The target is a cupin domain-containing protein from Pelobacter seleniigenes.

Target sequence: MNTNRLRDNQIVQVSPVKTRRIVHTDNLMMAIWDFSDGPWETPEPYHSHPQDQIVYLADGEVEFFIEEESCLLSAGDTVAVPGGLPHTVRLLTEKVRLVDTWTPLRQEFLES

Starting nanobody, numbered sequentially along the chain: EVQLVESGGGLVQAGGSLRLSCVASGILLINSVHAWYRQPPGNERDWVATIRGTRTMYADSVKGRFTVSRDNAKNTLYLQMNSLEPEDTATYYCWDRLADIWGQGTLVTVSS

Modelled complex:
């Protein structure tokens, strides 16, 4: 059984204000991101990848961008990002939890 | 059968320019999202540029120096790379979302 429980200490500290947790099968990956440095004046740099993505906002508020269009998301909201479309996010609250899912796997998240 | 074939890579001095081509067969480029990615030696494949219809977007590291375009009559995607830096050294790949296929890549080496 492949689980990622908070008390199992599988959290990756990406920065002093950002953590990541990963669980995956052979074809599906979920990452849970926790941010504590919001709100932000500007979004992060755009990025893109071939994987399809669904984002679930578990806590906080964000402005989410796909290409040059954006929407405001509150906790409980979701957004689908077709593979290949550049996207980014701007935090609107101090703390935010985003849950990303991808297929196929993001290989860069399996190393280190 | 659907294929993407990149060409135009080579050795160039820093500050120079190259134009890469990606010729598609078996699909029409106008109907899909297309992207250029690059894989520096020993590193992950990174997003460079995306074109969808007339909309183009670029990674921050290449913005202002690289231009993606499409010639529908030739069914060819282009990447014009100006002001090349040694950090641009990589194998460049084109990708098509509709067929979810990659080309074989073309190597660009930028010497100082």
């Amino acid at each position: 059984m492949n689980t990622n429980r908070l008390r199992d200490n599988q959290i990756v500290q990406v920065s002093p204000v950002k953590t990541r947790r990963i669980v995956h099968t052979d074809n599906l990956m979920m990452a849970i991101w926790d941010f504590s440095d919001g709100p932000w004046e500007t979004p992060e740099p755009y990025h893109s990848h071939p994987q399809d993505q669904i984002v679930y906002l578990a806590d906080g508020e964000v402005e989410f961008f796909i290409e040059e269009e954006s929407c405001l998301l509150s906790a409980g909201d979701t957004v689908a990002v077709p593979g290949g479309l550049p996207h980014t996010v701007r935090l609107l609250t101090e703390k935010v939890r985003l849950v990303d899912t991808w297929t196929p796997l993001r290989q860069e998240f399996l190393e280190s | 059968e659907v294929q993407l074939v990149e060409s135009g890579g080579g050795l160039v001095q820093a500050g120079g320019s190259l134009r890469l081509s990606c010729v598609a067969s078996g699909i029409l480029l106008i109907n899909s999202v297309h992207a250029w990615y690059r894989q520096p030696p020993g590193n992950e494949r990174d997003w460079v540029a995306t074109i969808r219809g007339t909309r183009t977007m670029y990674a921050d590291s290449v913005k202002g120096r690289f231009t993606v375009s499409r010639d529908n009559a030739k069914n060819t995607l282009y990447l014009q790379m100006n002001s090349l830096e040694p950090e641009d050294t990589a194998t460049y790949y084109c990708w098509d979302r509709l067929a979810d296929i990659w080309g074989q890549g073309t190597l660009v080496t930028v010497s100082s």

The structures and effects described here are predictions from a structural model, and none has been verified by measurement.

## Ile30Gly

If Ile30Gly were made in the nanobody's CDR1, would binding to the target suffer? No, it is predicted to hold roughly steady. Neither isoleucine nor glycine makes a lasting contact with the target, so removing the side chain seems to cost little. The starting design remains the reference against which variants are compared.

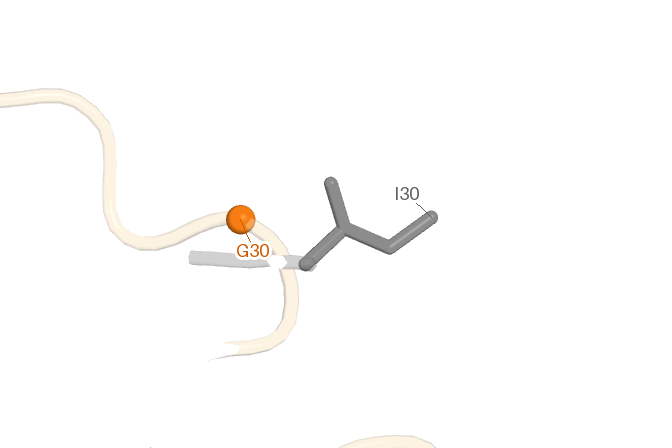
Ile30Gly, with no target residue near enough to draw; close-ups show the old side chain in gray, the new in orange and target residues in blue. Throughout, dashed lines are the polar contacts of just the one model drawn; the description keeps to bonds found in a majority of the models.

## Trp95Tyr

Is the Trp95Tyr variant a poorer binder than the reference? Yes, it is predicted to be far poorer. Trp95, in CDR3, rests against the target's Pro50 and Gly84, and with tyrosine the model finds no reliable binding arrangement. Proline rings and glycine backbone offer good surfaces for a broad aromatic face, and tyrosine's single ring may cover too little of them. Trp95 stays.

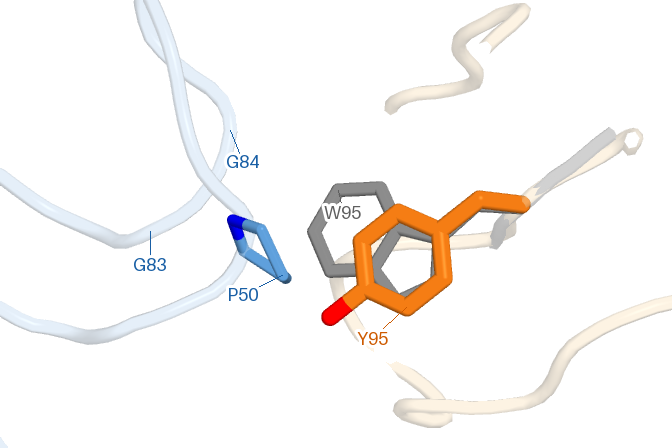
Trp95Tyr laid onto the reference pose, with target Pro50, Gly83 and Gly84.

## Met57Lys

Does Met57Lys leave the target bound more firmly than the reference does? No, much less firmly, according to the prediction. Met57, in CDR2, lies against the target's Tyr46, Glu67 and Pro86, whereas the lysine variant cannot be placed with confidence. Although lysine could in principle pair with Glu67, its charge may be poorly suited to the nonpolar rings of Tyr46 and Pro86. Methionine is kept.

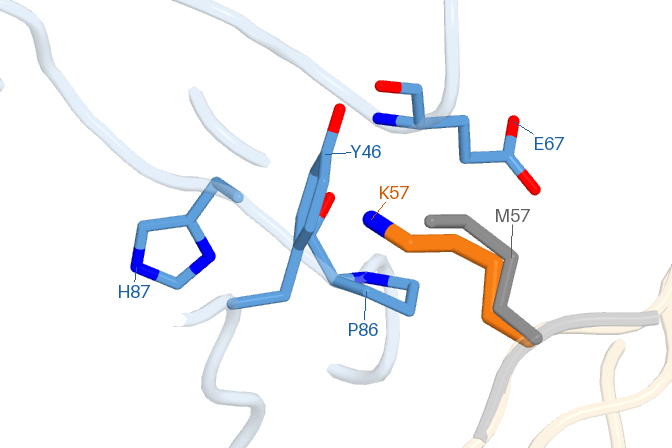
Met57Lys laid onto the reference pose, with target Tyr46, Glu67, Pro86 and His87.

## Arg97Lys

Would binding suffer if Arg97Lys were made in CDR3? No, it is predicted to improve. Arginine forms a salt bridge with the target's Asp52 and a hydrogen bond to the backbone of its Gly83. Lysine gives up the salt bridge, keeps the hydrogen bond and also nestles against Gly83. A snug fit at this glycine may be worth more than the ion pair. The variant becomes the reference.

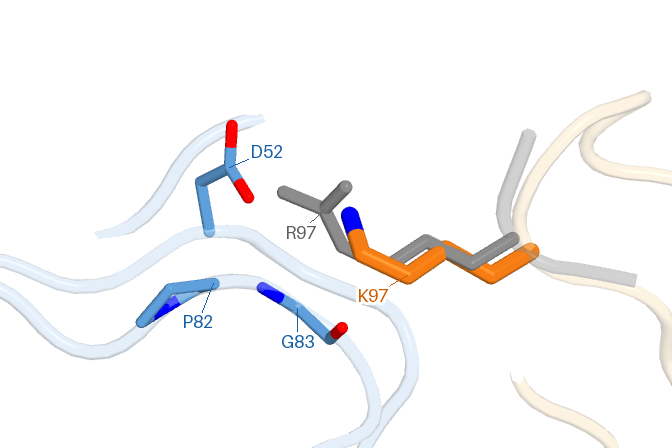
Arg97Lys, with target Asp52, Pro82 and Gly83.

## Trp95Phe

Is the Trp95Phe variant a weaker binder than the reference? Yes, the model expects a far weaker one. Tryptophan's contacts with the target's Pro50 and Gly84 give way to a complex with no dependable geometry. Phenylalanine lacks tyrosine's hydroxyl yet also fares badly, which suggests that the trouble in both cases is the loss of the larger indole ring. Trp95 is retained.

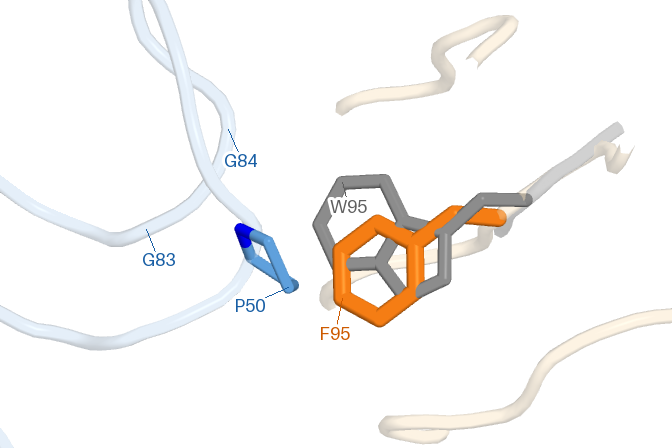
Trp95Phe, with target Pro50, Gly83 and Gly84.

## Val33Leu

Does Val33Leu give a firmer hold on the target than the reference has? Yes, the predicted hold is firmer. In CDR1, valine touches only the target's Leu85, while leucine reaches Gly84 as well. One extra carbon and a more distant branch point probably let it fill this nonpolar spot more fully. Leu33 joins Lys97 in the new reference.

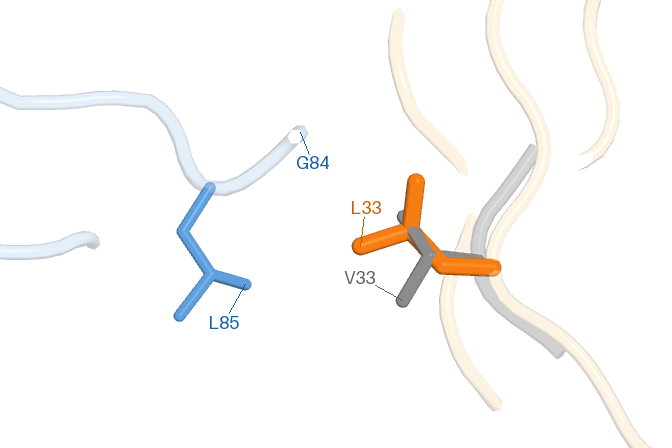
Val33Leu, with target Gly84 and Leu85.

## Arg55Leu

If Arg55Leu were made in CDR2, would binding suffer? No, the model expects it to improve. Arginine leans on the target's Glu67 and forms a salt bridge with it, while leucine lies against both Glu67 and Glu68. Glutamate has a nonpolar stem that can support such packing, and a salt bridge exposed to water often contributes little, which may explain the favorable trade. Leu55 is carried into the reference.

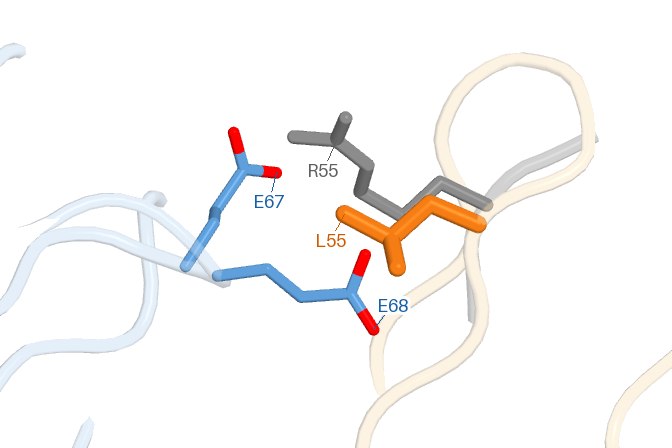
Arg55Leu, with target Glu67 and Glu68.

## Leu33Val/Arg52Gln

Is the Leu33Val/Arg52Gln variant a poorer binder than the reference? Yes, far poorer in the prediction. In the reference, Leu33 touches the target's Gly84, and Arg52, in CDR2, forms a salt bridge with its Glu67. With the shorter valine and the neutral glutamine, no convincing complex emerges. Earlier designs tolerated valine, which casts suspicion on glutamine, but this variant cannot separate their effects. Neither substitution is kept.

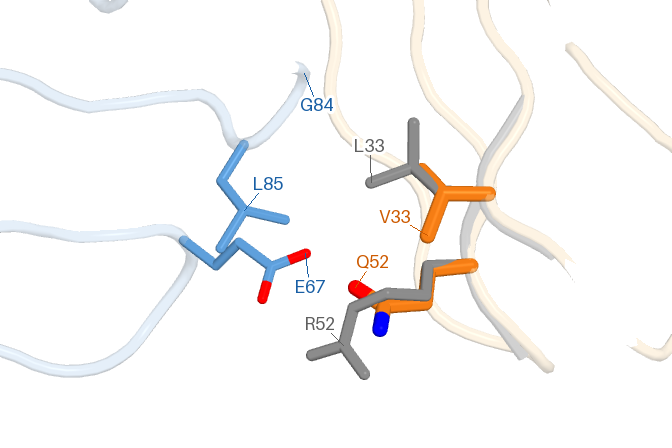
Leu33Val/Arg52Gln laid onto the reference pose, with target Glu67, Gly84 and Leu85.

## Met57Val

Does Met57Val leave the target more firmly bound than the reference does? No, the computed binding is much weaker. Methionine spans the target's Tyr46, Glu67 and Pro86, and with valine the nanobody's placement becomes uncertain. Valine is nonpolar too, but it is short and branches next to the backbone, so it probably cannot reach across the same surface. The reference is unchanged.

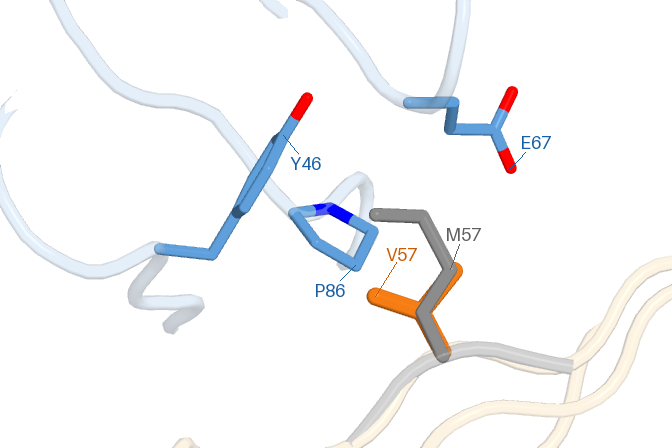
Met57Val laid onto the reference pose, with target Tyr46, Glu67 and Pro86.

## Met57Gly

Would Met57Gly cause binding to suffer? Yes, the predicted loss is large. Glycine has no side chain to offer the target's Tyr46, Glu67 and Pro86, and the model settles on no trustworthy arrangement. Taken with lysine and valine, this suggests that the site needs a side chain that is both long and uncharged. Met57 stays.

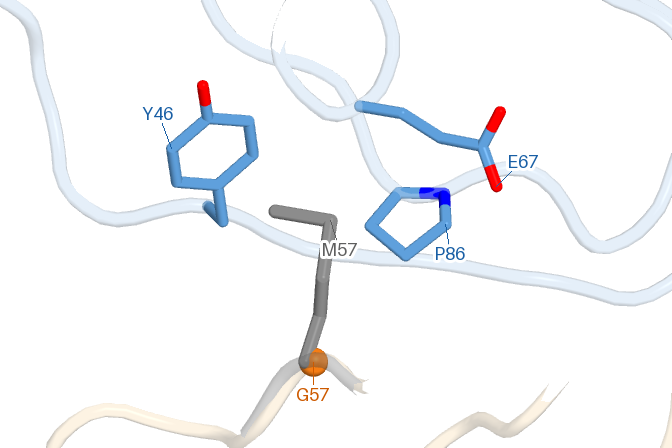
Met57Gly laid onto the reference pose, with target Tyr46, Glu67 and Pro86.

## Arg52Asp

Is the Arg52Asp variant a weaker binder than the reference? Yes, it is modelled as far weaker. The nanobody's Arg52 pairs with the target's Glu67, and the aspartate variant has no reliable bound position. A short, negative side chain cannot donate hydrogen bonds to that carboxylate and would probably repel it. Arginine remains in the reference.

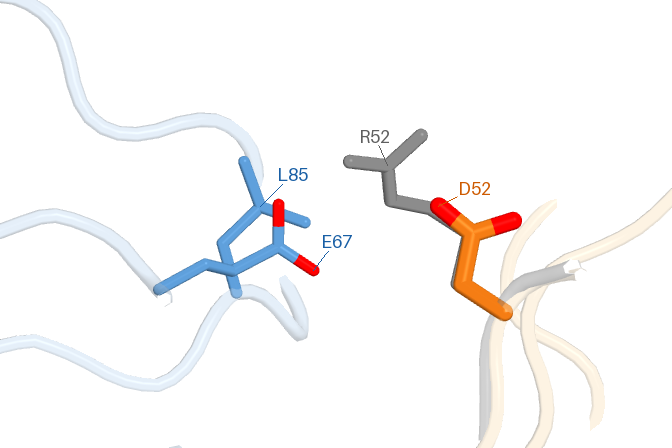
Arg52Asp laid onto the reference pose, with target Glu67 and Leu85.

## Leu33Gln

Does Leu33Gln hold the target more firmly than the reference does? No, it is expected to hold it far less firmly. Leucine sits against the target's Gly84, next to Leu85, while glutamine leaves the complex poorly defined. The two side chains are similar in size, so polarity is a likely cause: an amide would have to shed water with little to gain on this surface. Leu33 is kept.

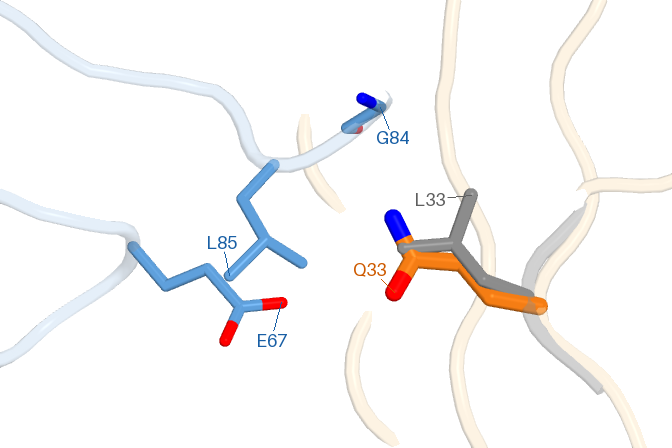
Leu33Gln laid onto the reference pose, with target Glu67, Gly84 and Leu85.

## Lys97Met

If Lys97Met were made, would binding suffer? Yes, severely, by the model's estimate. Lysine both touches the target's Gly83 and donates a hydrogen bond to its backbone, whereas methionine yields no credible complex. Methionine mimics lysine's flexible chain but lacks its charged amino group. Since arginine also makes the hydrogen bond, a positively charged donor appears to matter here. Lys97 stays.

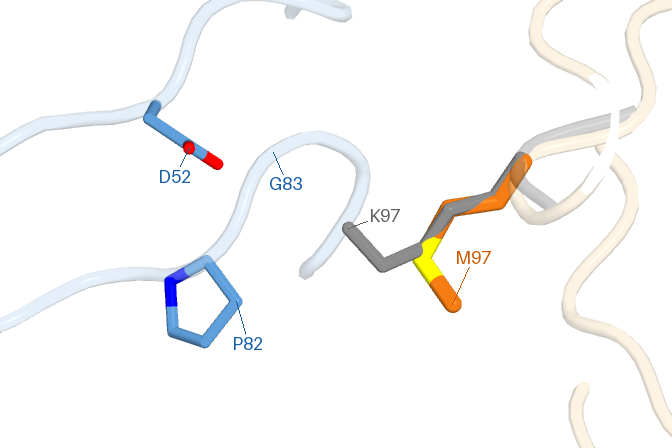
Lys97Met laid onto the reference pose, with target Asp52, Pro82 and Gly83.

## Leu33Pro

Is the Leu33Pro variant a poorer binder than the reference? Yes, a much poorer one is predicted. Leucine's contact with the target's Gly84 disappears, and proline makes no consistent contact in its place. The nanobody's framework residue Tyr37 also loses touch with the target's His49. Proline restricts the backbone and removes its amide hydrogen, so it may disturb the binding face beyond its own position. The substitution is dropped.

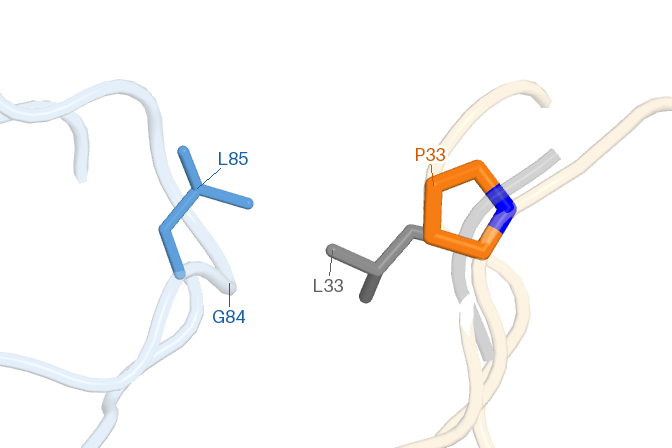
Leu33Pro, with target Gly84 and Leu85.

## Ile30Gly/Arg52His

Does Ile30Gly/Arg52His leave the target bound more firmly than the reference does? Yes, more firmly, in the prediction. The nanobody's position 30 has no lasting target contact before or after. At its position 52, the salt bridge to the target's Glu67 becomes a hydrogen bond from histidine, whose compact ring may present a donor with less flexibility to lose on binding. Ile30Gly alone made little difference in the starting design, so histidine is the likelier source of the gain, although it is not tested alone. Both substitutions enter the reference.

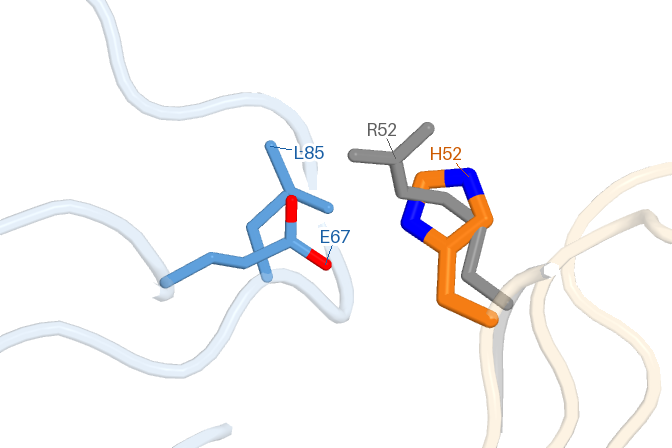
Ile30Gly/Arg52His, shown at the histidine substitution with target Glu67 and Leu85.

## Leu33Asp/Leu55Ile

Would binding suffer with Leu33Asp/Leu55Ile? Yes, it is computed to suffer greatly. In the reference, Leu33 meets the target's Gly84 and Leu85, and Leu55 meets its Glu67 and Glu68. The variant cannot be positioned reliably. Aspartate brings a charge to a nonpolar spot where glutamine already fared badly, while isoleucine shifts a branch toward the backbone. Either could contribute, and their shares are unknown. Both leucines stay.

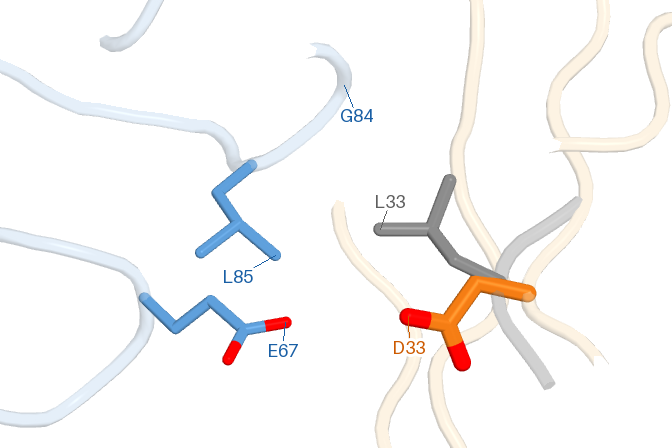
Leu33Asp/Leu55Ile laid onto the reference pose, with target Glu67, Gly84 and Leu85.

## Lys97Pro

Is the Lys97Pro variant a weaker binder than the reference? Yes, its expected binding is far weaker. Lysine packs and hydrogen-bonds at the target's Gly83, and with proline the model finds no stable placement. Like methionine, proline offers no donor for that bond, and it may also bend CDR3 out of shape. Lysine is retained.

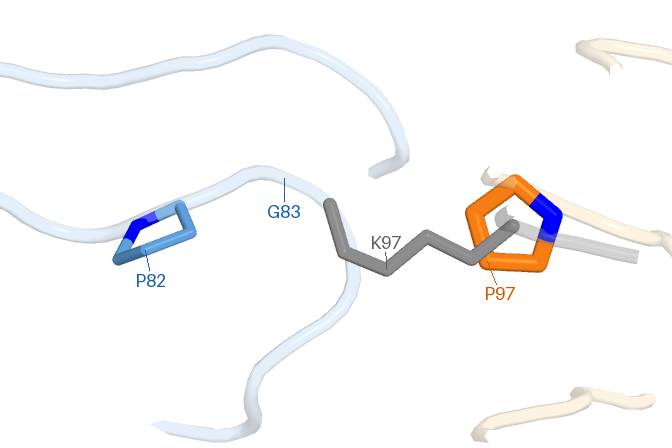
Lys97Pro laid onto the reference pose, with target Pro82 and Gly83.

## Leu55Val/Met57Tyr

Does Leu55Val/Met57Tyr grip the target more firmly than the reference does? No, the predicted grip is much weaker. Leu55 covers the target's Glu67 and Glu68, and Met57 its Tyr46, Glu67 and Pro86, but the variant gives no clear binding arrangement. Valine may be too short and tyrosine too bulky and rigid, although the loss cannot be assigned to either one. The reference stands.

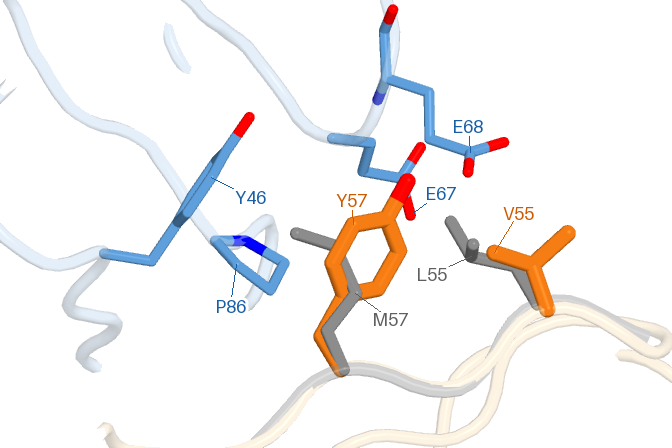
Leu55Val/Met57Tyr laid onto the reference pose, with target Tyr46, Glu67, Glu68 and Pro86.

## The resulting design

The best design overall carries Ile30Gly/Val33Leu/Arg52His/Arg55Leu/Arg97Lys. It is predicted to bind far better than the starting nanobody, and the model is confident of its interface.

Final sequence: EVQLVESGGGLVQAGGSLRLSCVASGILLGNSLHAWYRQPPGNERDWVATIHGTLTMYADSVKGRFTVSRDNAKNTLYLQMNSLEPEDTATYYCWDKLADIWGQGTLVTVSS

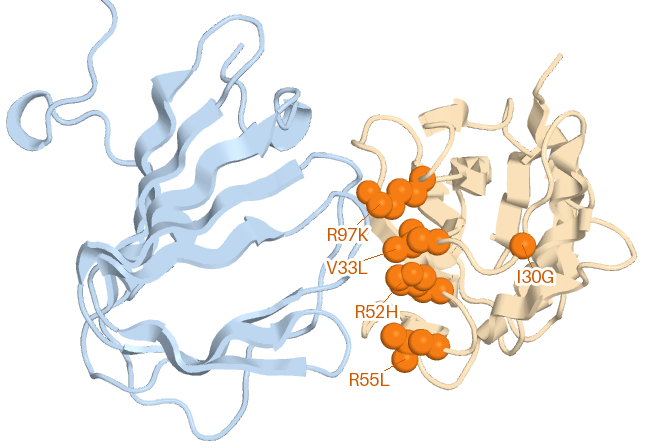
The whole final complex, with the target in pale blue, the nanobody in pale orange and the side chains that differ from the start as orange spheres.

## What the target wants

The predictions favor close packing on the target's loops, supported by well-placed hydrogen bonds. In CDR3, they favor tryptophan at position 95 over the target's Pro50 and Gly84, and lysine at 97 as a donor to its Gly83 backbone. In CDR1, they favor leucine at 33 against the target's Gly84 and Leu85, while position 30 accepts isoleucine or glycine.

Three CDR2 residues gather around the target's Glu67. The favored set is histidine at 52 for a hydrogen bond, leucine at 55 reaching Glu68 too, and a long, uncharged methionine at 57 extending to Tyr46 and Pro86. Each starting salt bridge is given up along the way, so an acidic target residue need not call for arginine.

The rest of the modelled interface, largely framework, is never varied, so its preferences are untested. The nanobody's Trp47 lies along the target's Tyr46, His47, Ser48 and Pro86, and Thr50 also meets that Pro86. Its Tyr37 and Trp102 rest on the target's Pro50, with Tyr37 also touching His49. Its Asp60 and Glu44 meet the target's Pro45 and Glu108, respectively.

In the nanobody, the predictions argue against smaller aromatic rings at 95, short or charged residues at 57, polar residues or proline at 33, an acid at 52, and any side chain at 97 that cannot donate a hydrogen bond.